User: Which surface of zebrafish WD repeat domain-containing protein 83 does this nanobody cover?

Target: MAFPQPRPQAPQLPQHLWRTVDCQQGAVRAVRFNADGNYLLTCGSDKSLKLWSVSRGTLLKTYSGHGYEVLDADGSYDNSQLCSCSSDKTVILWDVASGQVTRKLRGHAGKVNCVQFNEEATVMLSGSIDGTVRCWDTRSRRMEPIQILDESQDGISSLKVSEHELLTGSVDGRVRRYDLRMGQLQVDYIGSPITCVCFSRDGQCTLSSSLDSTVRLLDKSTGEMLGEYSGHVNKGYKLDCCLTDKDTHVLSCSEDGHVYYWDLVEGSLTLKLPVGKAVVQSLSFHPTEPRLLTSMEGRVQVWGAEPEDAAENES

Starting nanobody: QVQLVETGGGLVQPGGSLRLSCTASGFTFRTYWMSWVRQAPGKGLEWLSGISNGHVYTYYADSVKGRFTISRDNAKNTLYLQMNSLQPDDTAVYFCARLPEYMHQPYGSFDYWGQGTQVTVSS

This is the structural model for those sequences.
């Protein structure tokens, strides 16, 4: 007779394939959850942006209007608007329900790599290979940016907005954090072209990926490096990185067809998730649940922490 | 019309140096990443070096690292390759190439090429 043992805690990491989404968009350059995590956006090399239901895996709408590949997109907090950016050098603001282009914004001198709304969706921010970040007023009929940030000495690869802060990553090997209320700028030198940046969920840290195949966690206020994560392959692609919904693990895409998970604090590799045999280019982590989106060439997949039959208890 | 024109090739003795130039026209040079590639007699193309559009990031194949230096002058629409310590197996036609989307394909997806310039290393 054995003594009672505590039950092992169930895994909290998305490692079980729930769904493959048949996008028919050529290569999918970016995959993004919307703000509440109920919808996903797919950015196609066929010039299309598509909106899908995460739970049902069904196409809700196709947005056509870009002249070249769609490279990034974001949904407004209230699900009424989308923004997207493209190799055609433009940023488009879309009305979600009608599918119509509200604004097509020009001015960048090269492909636009990243785009995001601020939290109130009053501004769109776009970053381009031309080395500028441009701020666009979503409510105005004006076609000029309200601000241009040109501190970067090379292309902008990634940007994120949180509260009053803008975080940018540049090919010049620098991560820049702008305090949009106070007009202050902090610069952290990584030394290799940055491919993705993000904030920790608690807002205390920044995470960056770079072409030296290394993801780095920095203290936001001091710039001190708190963690360094490697073993994956990131040598020539703009690959995504992120933190889990509860800031327990660091994730990175990899050119070897895997998504890598590291324990945030210990830095040890926890999981090497096989996605396929090509470059895993994009990922997005659910805002509040252990759910992951991946893109690899034209394949988009949804991953959960439990086998799908256990997760479908809703009916 | 996109054009890339290489110059600066020639005959050089082993251990010598050459500087190649590539003049670009017909596009906004400063927004494109650029590379040098070469083709030795009877062999395939070999990628040598790349440089970001802002020139801050440079990268090299192991075969030329430490001997070759890539640079660019965006005001003159010109790409350069400084080649030092040349050896007979560096004999090749050298091409300037434009990368359309470096961040998606790290090597070998070039959309425009120059006509090439011959470099011969012989005693």
């Amino acid at each position: 007779m054995a003594f009672p043992q505590p039950r092992p805690q169930a895994p909290q990491l998305p490692q079980h394939l729930w769904r493959t989404v048949d996008c028919q968009q050529g290569a999918v350059r970016a995959v993004r959850f919307n703000a509440d995590g109920n919808y996903l956006l797919t950015c196609g090399s066929d010039k299309s942006l598509k909106l899908w239901s995460v739970s049902r895996g069904t196409l809700l709408k196709t947005y056509s209007g870009h002249g070249y590949e769609v490279l990034d997109a974001d949904g407004s907090y209230d699900n009424s608007q989308l923004c997207s950016c493209s190799s055609d050098k433009t940023v488009i603001l879309w009305d979600v329900a009608s599918g119509q282009v509200t604004r097509k914004l020009r001015g960048h001198a090269g492909k636009v790599n990243c785009v995001q709304f601020n939290e109130e969706a009053t501004v769109m921010l776009s970053g381009s290979i031309d080395g500028t970040v441009r701020c666009w007023d979503t409510r105005s009929r004006r076609m000029e940016p309200i601000q241009i940030l040109d501190e970067s000495q090379d292309g902008i690869s990634s940007l994120k907005v949180s509260e009053h802060e803008l975080l940018t990553g540049s090919v010049d090997g620098r991560v820049r954090r702008y305090d949009l209320r106070m007009g202050q700028l902090q610069v952290d030198y990584i030394g290799s072209p940055i491919t993705c940046v993000c904030f920790s969920r608690d807002g205390q840290c920044t995470l960056s990926s770079s072409l030296d195949s290394t993801v780095r966690l920095l203290d936001k206020s001091t710039g001190e490096m708190l963690g360094e994560y490697s073993g994956h392959v990131n040598k020539g692609y703009k690959l995504d990185c992120c933190l889990t919904d509860k800031d327990t693990h660091v994730l990175s895409c990899s050119e070897d067809g895997h998504v890598y998970y590291w324990d945030l604090v210990e830095g040890s590799l926890t999981l090497k998730l096989p996605v396929g045999k090509a470059v895993v280019q994009s990922l997005s982590f659910h805002p509040t649940e252990p759910r992951l989106l991946t893109s690899m060439e034209g394949r988009v997949q949804v991953w959960g922490a439990e086998p799908e039959d256990a997760a479908e208890n809703e009916s | 019309q996109v054009q890339l024109v290489e110059t600066g090739g020639g005959l050089v003795q082993p251990g010598g140096s050459l500087r190649l130039s590539c003049t670009a026209s017909g596009f906004t040079f400063r927004t494109y990443w650029m590379s040098w590639v070469r083709q030795a007699p009877g062999k395939g193309l070999e990628w040598l070096s790349g440089i970001s559009n802002g020139h801050v990031y440079t990268y090299y194949a192991d075969s030329v690292k430490g001997r070759f230096t890539i640079s660019r002058d965006n005001a003159k629409n010109t790409l350069y390759l400084q080649m030092n310590s040349l050896q007979p197996d560096d004999t090749a036609v050298y091409f300037c190439a434009r990368l359309p989307e470096y961040m998606h394909q790290p090597y070998g997806s070039f959309d425009y090429w120059g006509q090439g310039t011959q470099v011969t290393v012989s005693s």

Model: It covers loops and neighboring strands where charged residues, including target Asp154 and Lys238, mix with hydrophobic Val171 and Leu211. All structures and outcomes here are computed, not measured. Numbering runs sequentially along each chain, without an antibody scheme.

User: Is mutating the binder's tyrosine 102 to glycine predicted to be an improvement?

Model: No, a step backward, so the start remains the reference. In CDR3, Tyr102 grazes target Leu211 and Gly236, whereas glycine only brushes target Lys111. The pose shifts, and binder His104 and Pro106 lose their packing against target Arg29 and Gly236. Glycine may leave the loop too flexible.

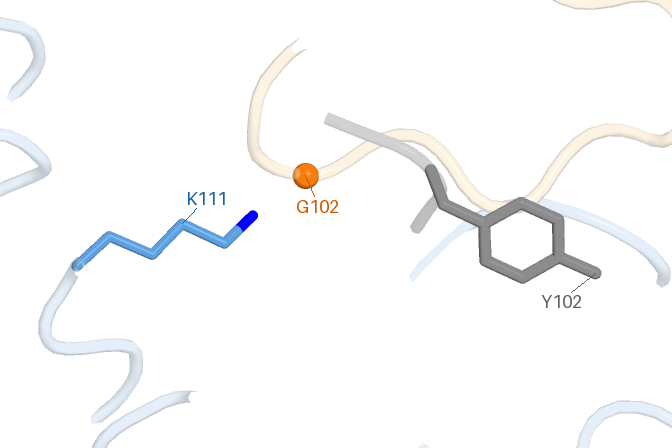
Tyrosine 102 (gray, overlaid on the new pose) to glycine (orange), with target Lys111 (blue). Only one of the repeated predictions is pictured each time, with dashes for its possible hydrogen bonds; some don't hold up in repeat predictions, and the text doesn't count them.

User: Is binding lower or higher after glutamate 101 to threonine?

Model: Lower, by prediction. Binder Glu101 lies near target Glu69, so removing a like charge might seem helpful. However, this candidate has no reliable pose, and contacts cannot explain the loss.

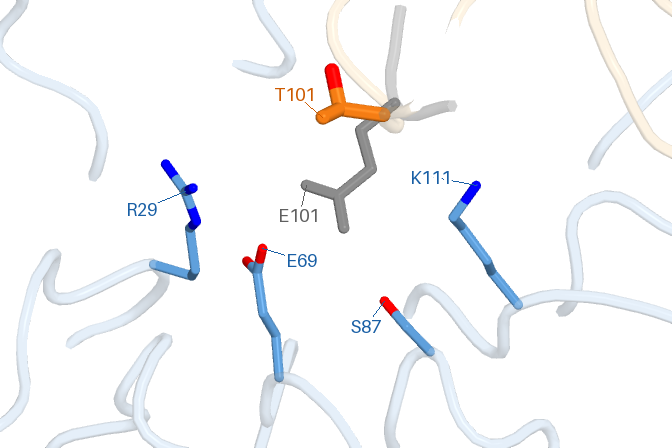
Glutamate 101 to threonine, with target Glu69, Ser87 and Lys111.

User: Consider tyrosine 102 to threonine. Does it raise, lower or preserve binding?

Model: It raises predicted binding and becomes the reference. Replacing tyrosine's glancing contacts, threonine hydrogen-bonds to target Lys111 and rests against Ile129. A short, branched side chain with a hydroxyl seems to fit better than either a large ring or glycine.

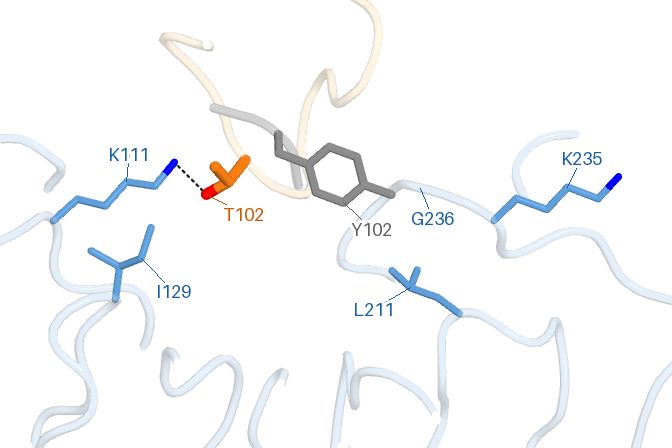
Tyrosine 102 to threonine, with target Lys111 and Ile129.

User: Does threonine 31 to tryptophan, with methionine 103 to phenylalanine, leave binding unchanged?

Model: No, predicted binding falls sharply. In CDR1, Trp31 gains a hydrogen bond to target Ala109's backbone but loses contact with Gly110. In CDR3, Phe103 touches more of the target but lacks methionine's backbone hydrogen bond to target Lys238. Neither mutation can be blamed alone.

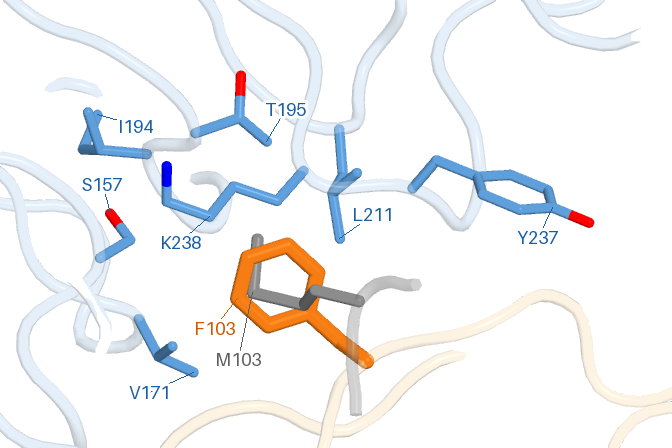
Methionine 103 to phenylalanine, with target Val171, Leu211 and Lys238.

User: Can the arginine 30 to histidine candidate out-bind the reference?

Model: No, it is predicted to fall short. Arg30 in CDR1 skims target Ala109 and Asp130, and histidine skims only Ala109. The cost may be indirect, since binder Thr102 loses its hydrogen bond to target Lys111 and its contact with Ile129.

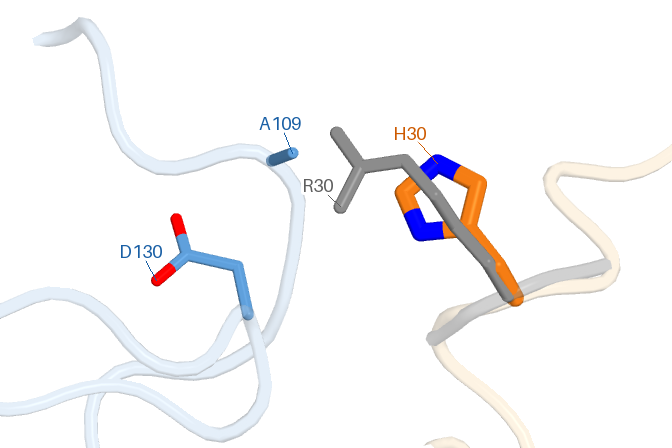
Arginine 30 to histidine, with target Ala109 and Asp130.

User: Should histidine 55 to arginine, with valine 56 to aspartate, be avoided?

Model: Yes, modelled binding drops steeply. In the reference, both CDR2 residues hydrogen-bond through their backbones to target Asp154, and valine lies against target Gln153 and Asp172. The candidate cannot be placed confidently, so repulsion between the new aspartate and this acidic patch is only a possibility.

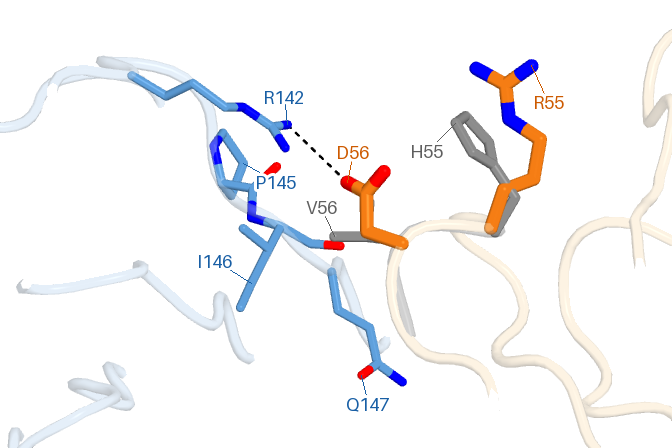
Histidine 55 to arginine and valine 56 to aspartate, old binder overlaid on the new pose, with target Arg142, Pro145 and Gln147.

User: Is asparagine 53 to serine, with methionine 103 to tryptophan, a predicted improvement?

Model: Yes, a large one, and both carry forward. In CDR2, Ser53 trades asparagine's hydrogen bond to target Ile129's backbone for one to Asp154. Binder Trp103 loses methionine's backbone bond but keeps its packing against target Thr195, Leu211 and Lys238, adding Ser157 and Val171. The broad ring plausibly covers this partly hydrophobic patch better, though either mutation could supply the gain.

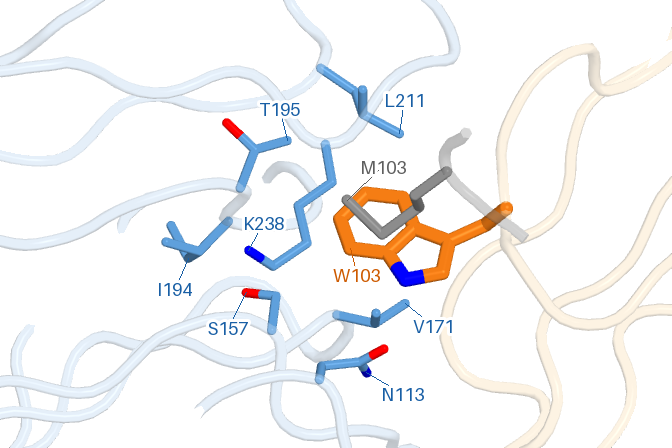
Methionine 103 to tryptophan, with target Ser157, Val171 and Leu211.

User: Is binding lower or higher after threonine 28 to isoleucine and valine 56 to asparagine?

Model: Predicted binding is lower. Position 28 in CDR1 still grazes target Lys89 and Ala109, and asparagine keeps valine's contacts with target Gln153, Asp154 and Asp172. Binder Trp103 even gains backbone hydrogen bonds, so the contacts leave the decline unexplained.

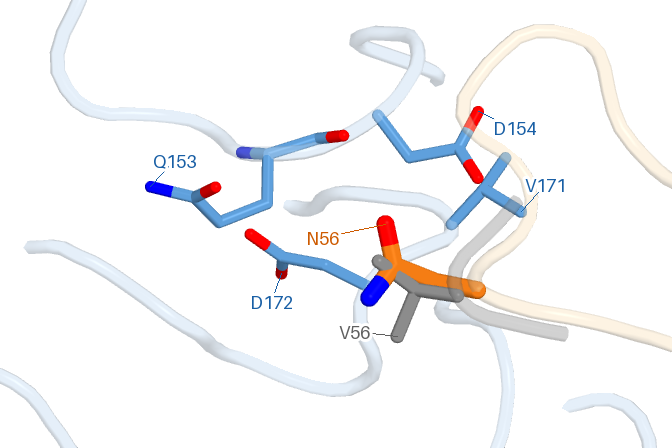
Valine 56 to asparagine, with target Gln153, Asp154 and Asp172.

User: Consider tryptophan 33 to threonine with tryptophan 103 to methionine. Does that raise, lower or preserve binding?

Model: It greatly lowers computed binding. Trp33 in CDR1 leans on target Val171, whereas threonine makes no lasting contact. Binder Met103 retains target Ser157 and Val171 but loses Thr195, Leu211 and Lys238. Smaller side chains probably leave this surface poorly covered.

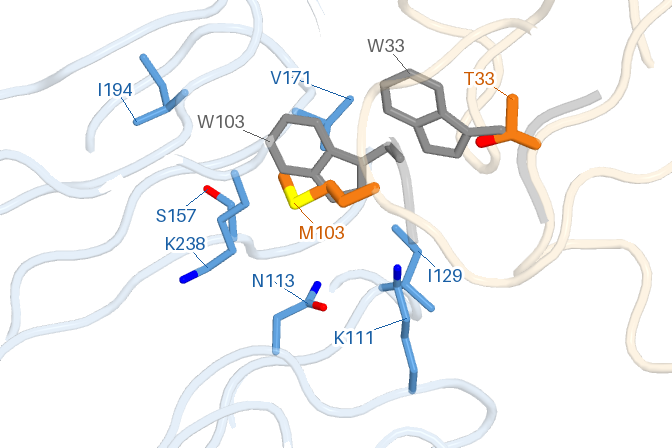
Tryptophan 33 to threonine and tryptophan 103 to methionine, with target Ser157, Val171 and Lys238.

User: Does tryptophan 33 to leucine, with tryptophan 103 to methionine, leave binding unchanged?

Model: No, expected binding goes far down. Both rings that met target Val171 are gone, and no dependable pose emerges. Keeping these positions hydrophobic appears insufficient, though their separate contributions are unresolved.

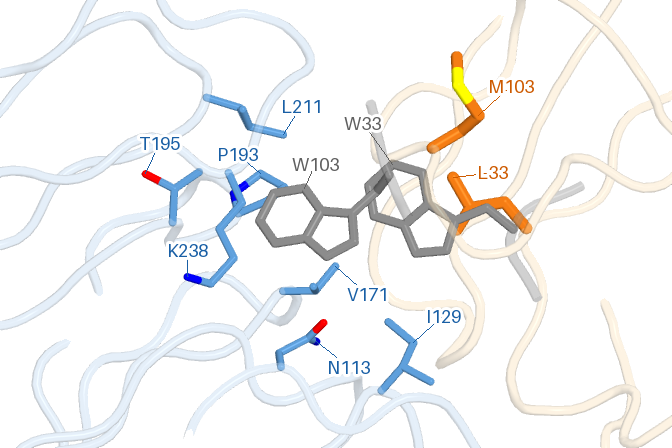
Tryptophan 33 to leucine and tryptophan 103 to methionine, with target Val171, Thr195 and Leu211.

User: Can valine 56 to asparagine, with glutamate 101 to tyrosine, out-bind the reference?

Model: No, it falls short in the predictions. Tyrosine replaces the like-charge pairing at target Glu69 with packing and a hydrogen bond, while asparagine loses valine's contact with target Gln153. Binder Asn56 has now appeared in two weaker candidates, making it a suspect, although neither isolates it.

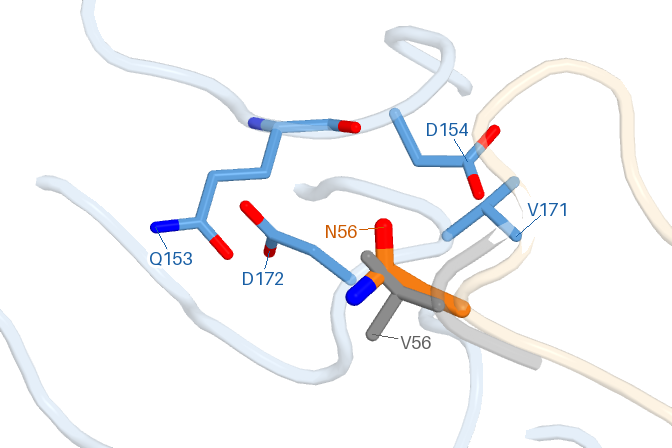
Valine 56 to asparagine, with target Gln153, Asp154 and Asp172.

User: Should histidine 55 to glycine, with valine 56 to threonine, be avoided?

Model: No, the pair boosts predicted binding and becomes the reference. Both backbone hydrogen bonds to target Asp154 persist. Threonine, shaped much like valine, keeps the packing and adds another hydrogen bond to that aspartate. Its hydroxyl may explain the gain, but glycine could also ease the loop's turn.

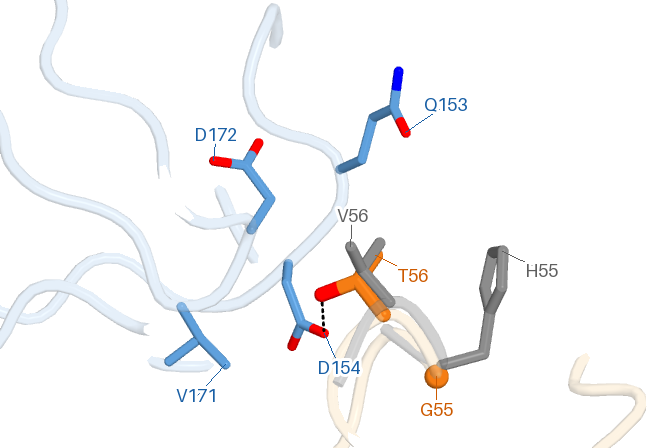
Histidine 55 to glycine and valine 56 to threonine, with target Gln153, Asp154 and Asp172.

User: Is threonine 56 to lysine, with tyrosine 57 to phenylalanine, predicted to improve on the reference?

Model: No, it is a large step backward. Threonine bonds to target Asp154, and the adjacent tyrosine rests on target Pro193 and Leu211. Their replacements have no trustworthy placement. Lysine may be too long despite its complementary charge, or tyrosine's hydroxyl may matter.

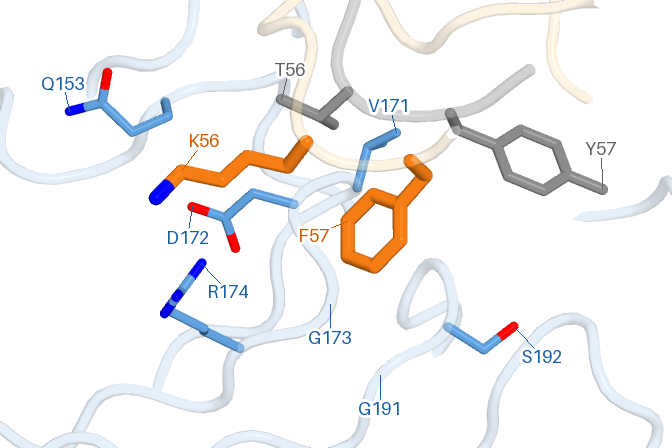
Threonine 56 to lysine and tyrosine 57 to phenylalanine, with target Gln153, Asp172 and Arg174.

User: Is binding lower or higher after threonine 56 to asparagine and tyrosine 57 to glutamate?

Model: Much lower, as modelled. The pose is too uncertain to assign new contacts. Glutamate seems ill suited to tyrosine's hydrophobic partners, and asparagine may add to the cost.

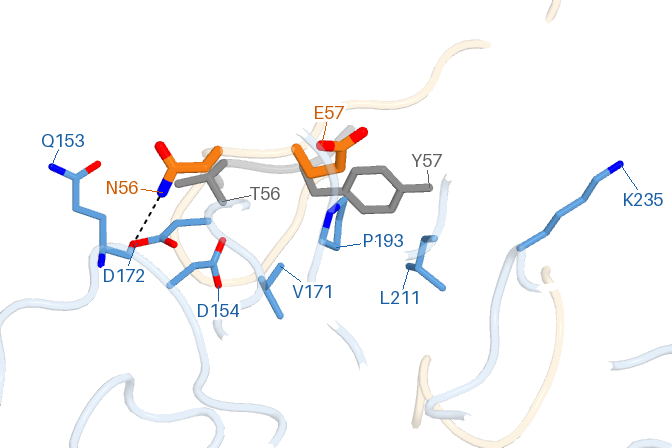
Threonine 56 to asparagine and tyrosine 57 to glutamate, with target Asp154, Pro193 and Leu211.

User: Which candidate is best overall?

Model: The one carrying Ser53, Gly55, Thr56, Thr102 and Trp103. It has a confidently modelled interface and is predicted to bind far better than the start.

Final nanobody: QVQLVETGGGLVQPGGSLRLSCTASGFTFRTYWMSWVRQAPGKGLEWLSGISSGGTYTYYADSVKGRFTISRDNAKNTLYLQMNSLQPDDTAVYFCARLPETWHQPYGSFDYWGQGTQVTVSS

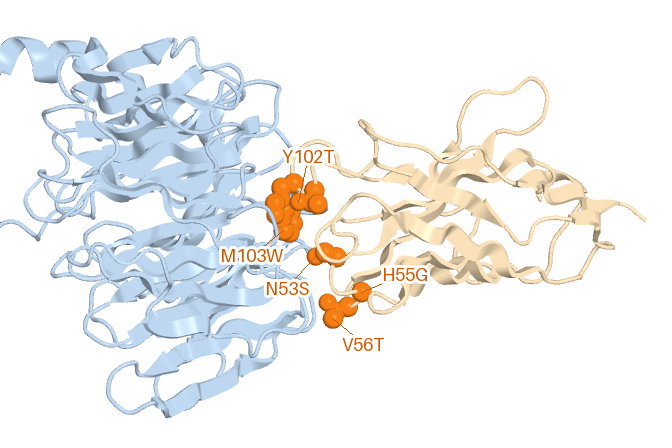
The final complex, target pale blue and binder pale orange, with side chains that differ from the start as orange spheres.

User: What does this target want from a binder?

Model: The predictions favor a compact CDR2 that hydrogen-bonds to target Asp154, using binder Ser52, Ser53 and Thr56 and the backbones of Gly54 and Gly55. They favor aromatic cover nearby: binder Trp33 on target Val171, Tyr57 on target Pro193 and Leu211, and Trp103 spanning target Val171, Leu211 and Lys238. At binder position 102, threonine fares best of those tried, although its initial contacts do not persist in the final model.

They also favor keeping binder Arg30 and Glu101, and avoiding glycine at 102. On the evidence of paired mutations only, they disfavor replacing both interface tryptophans, combining Trp31 with Phe103, changing Tyr57, and placing asparagine or a charged residue at 56.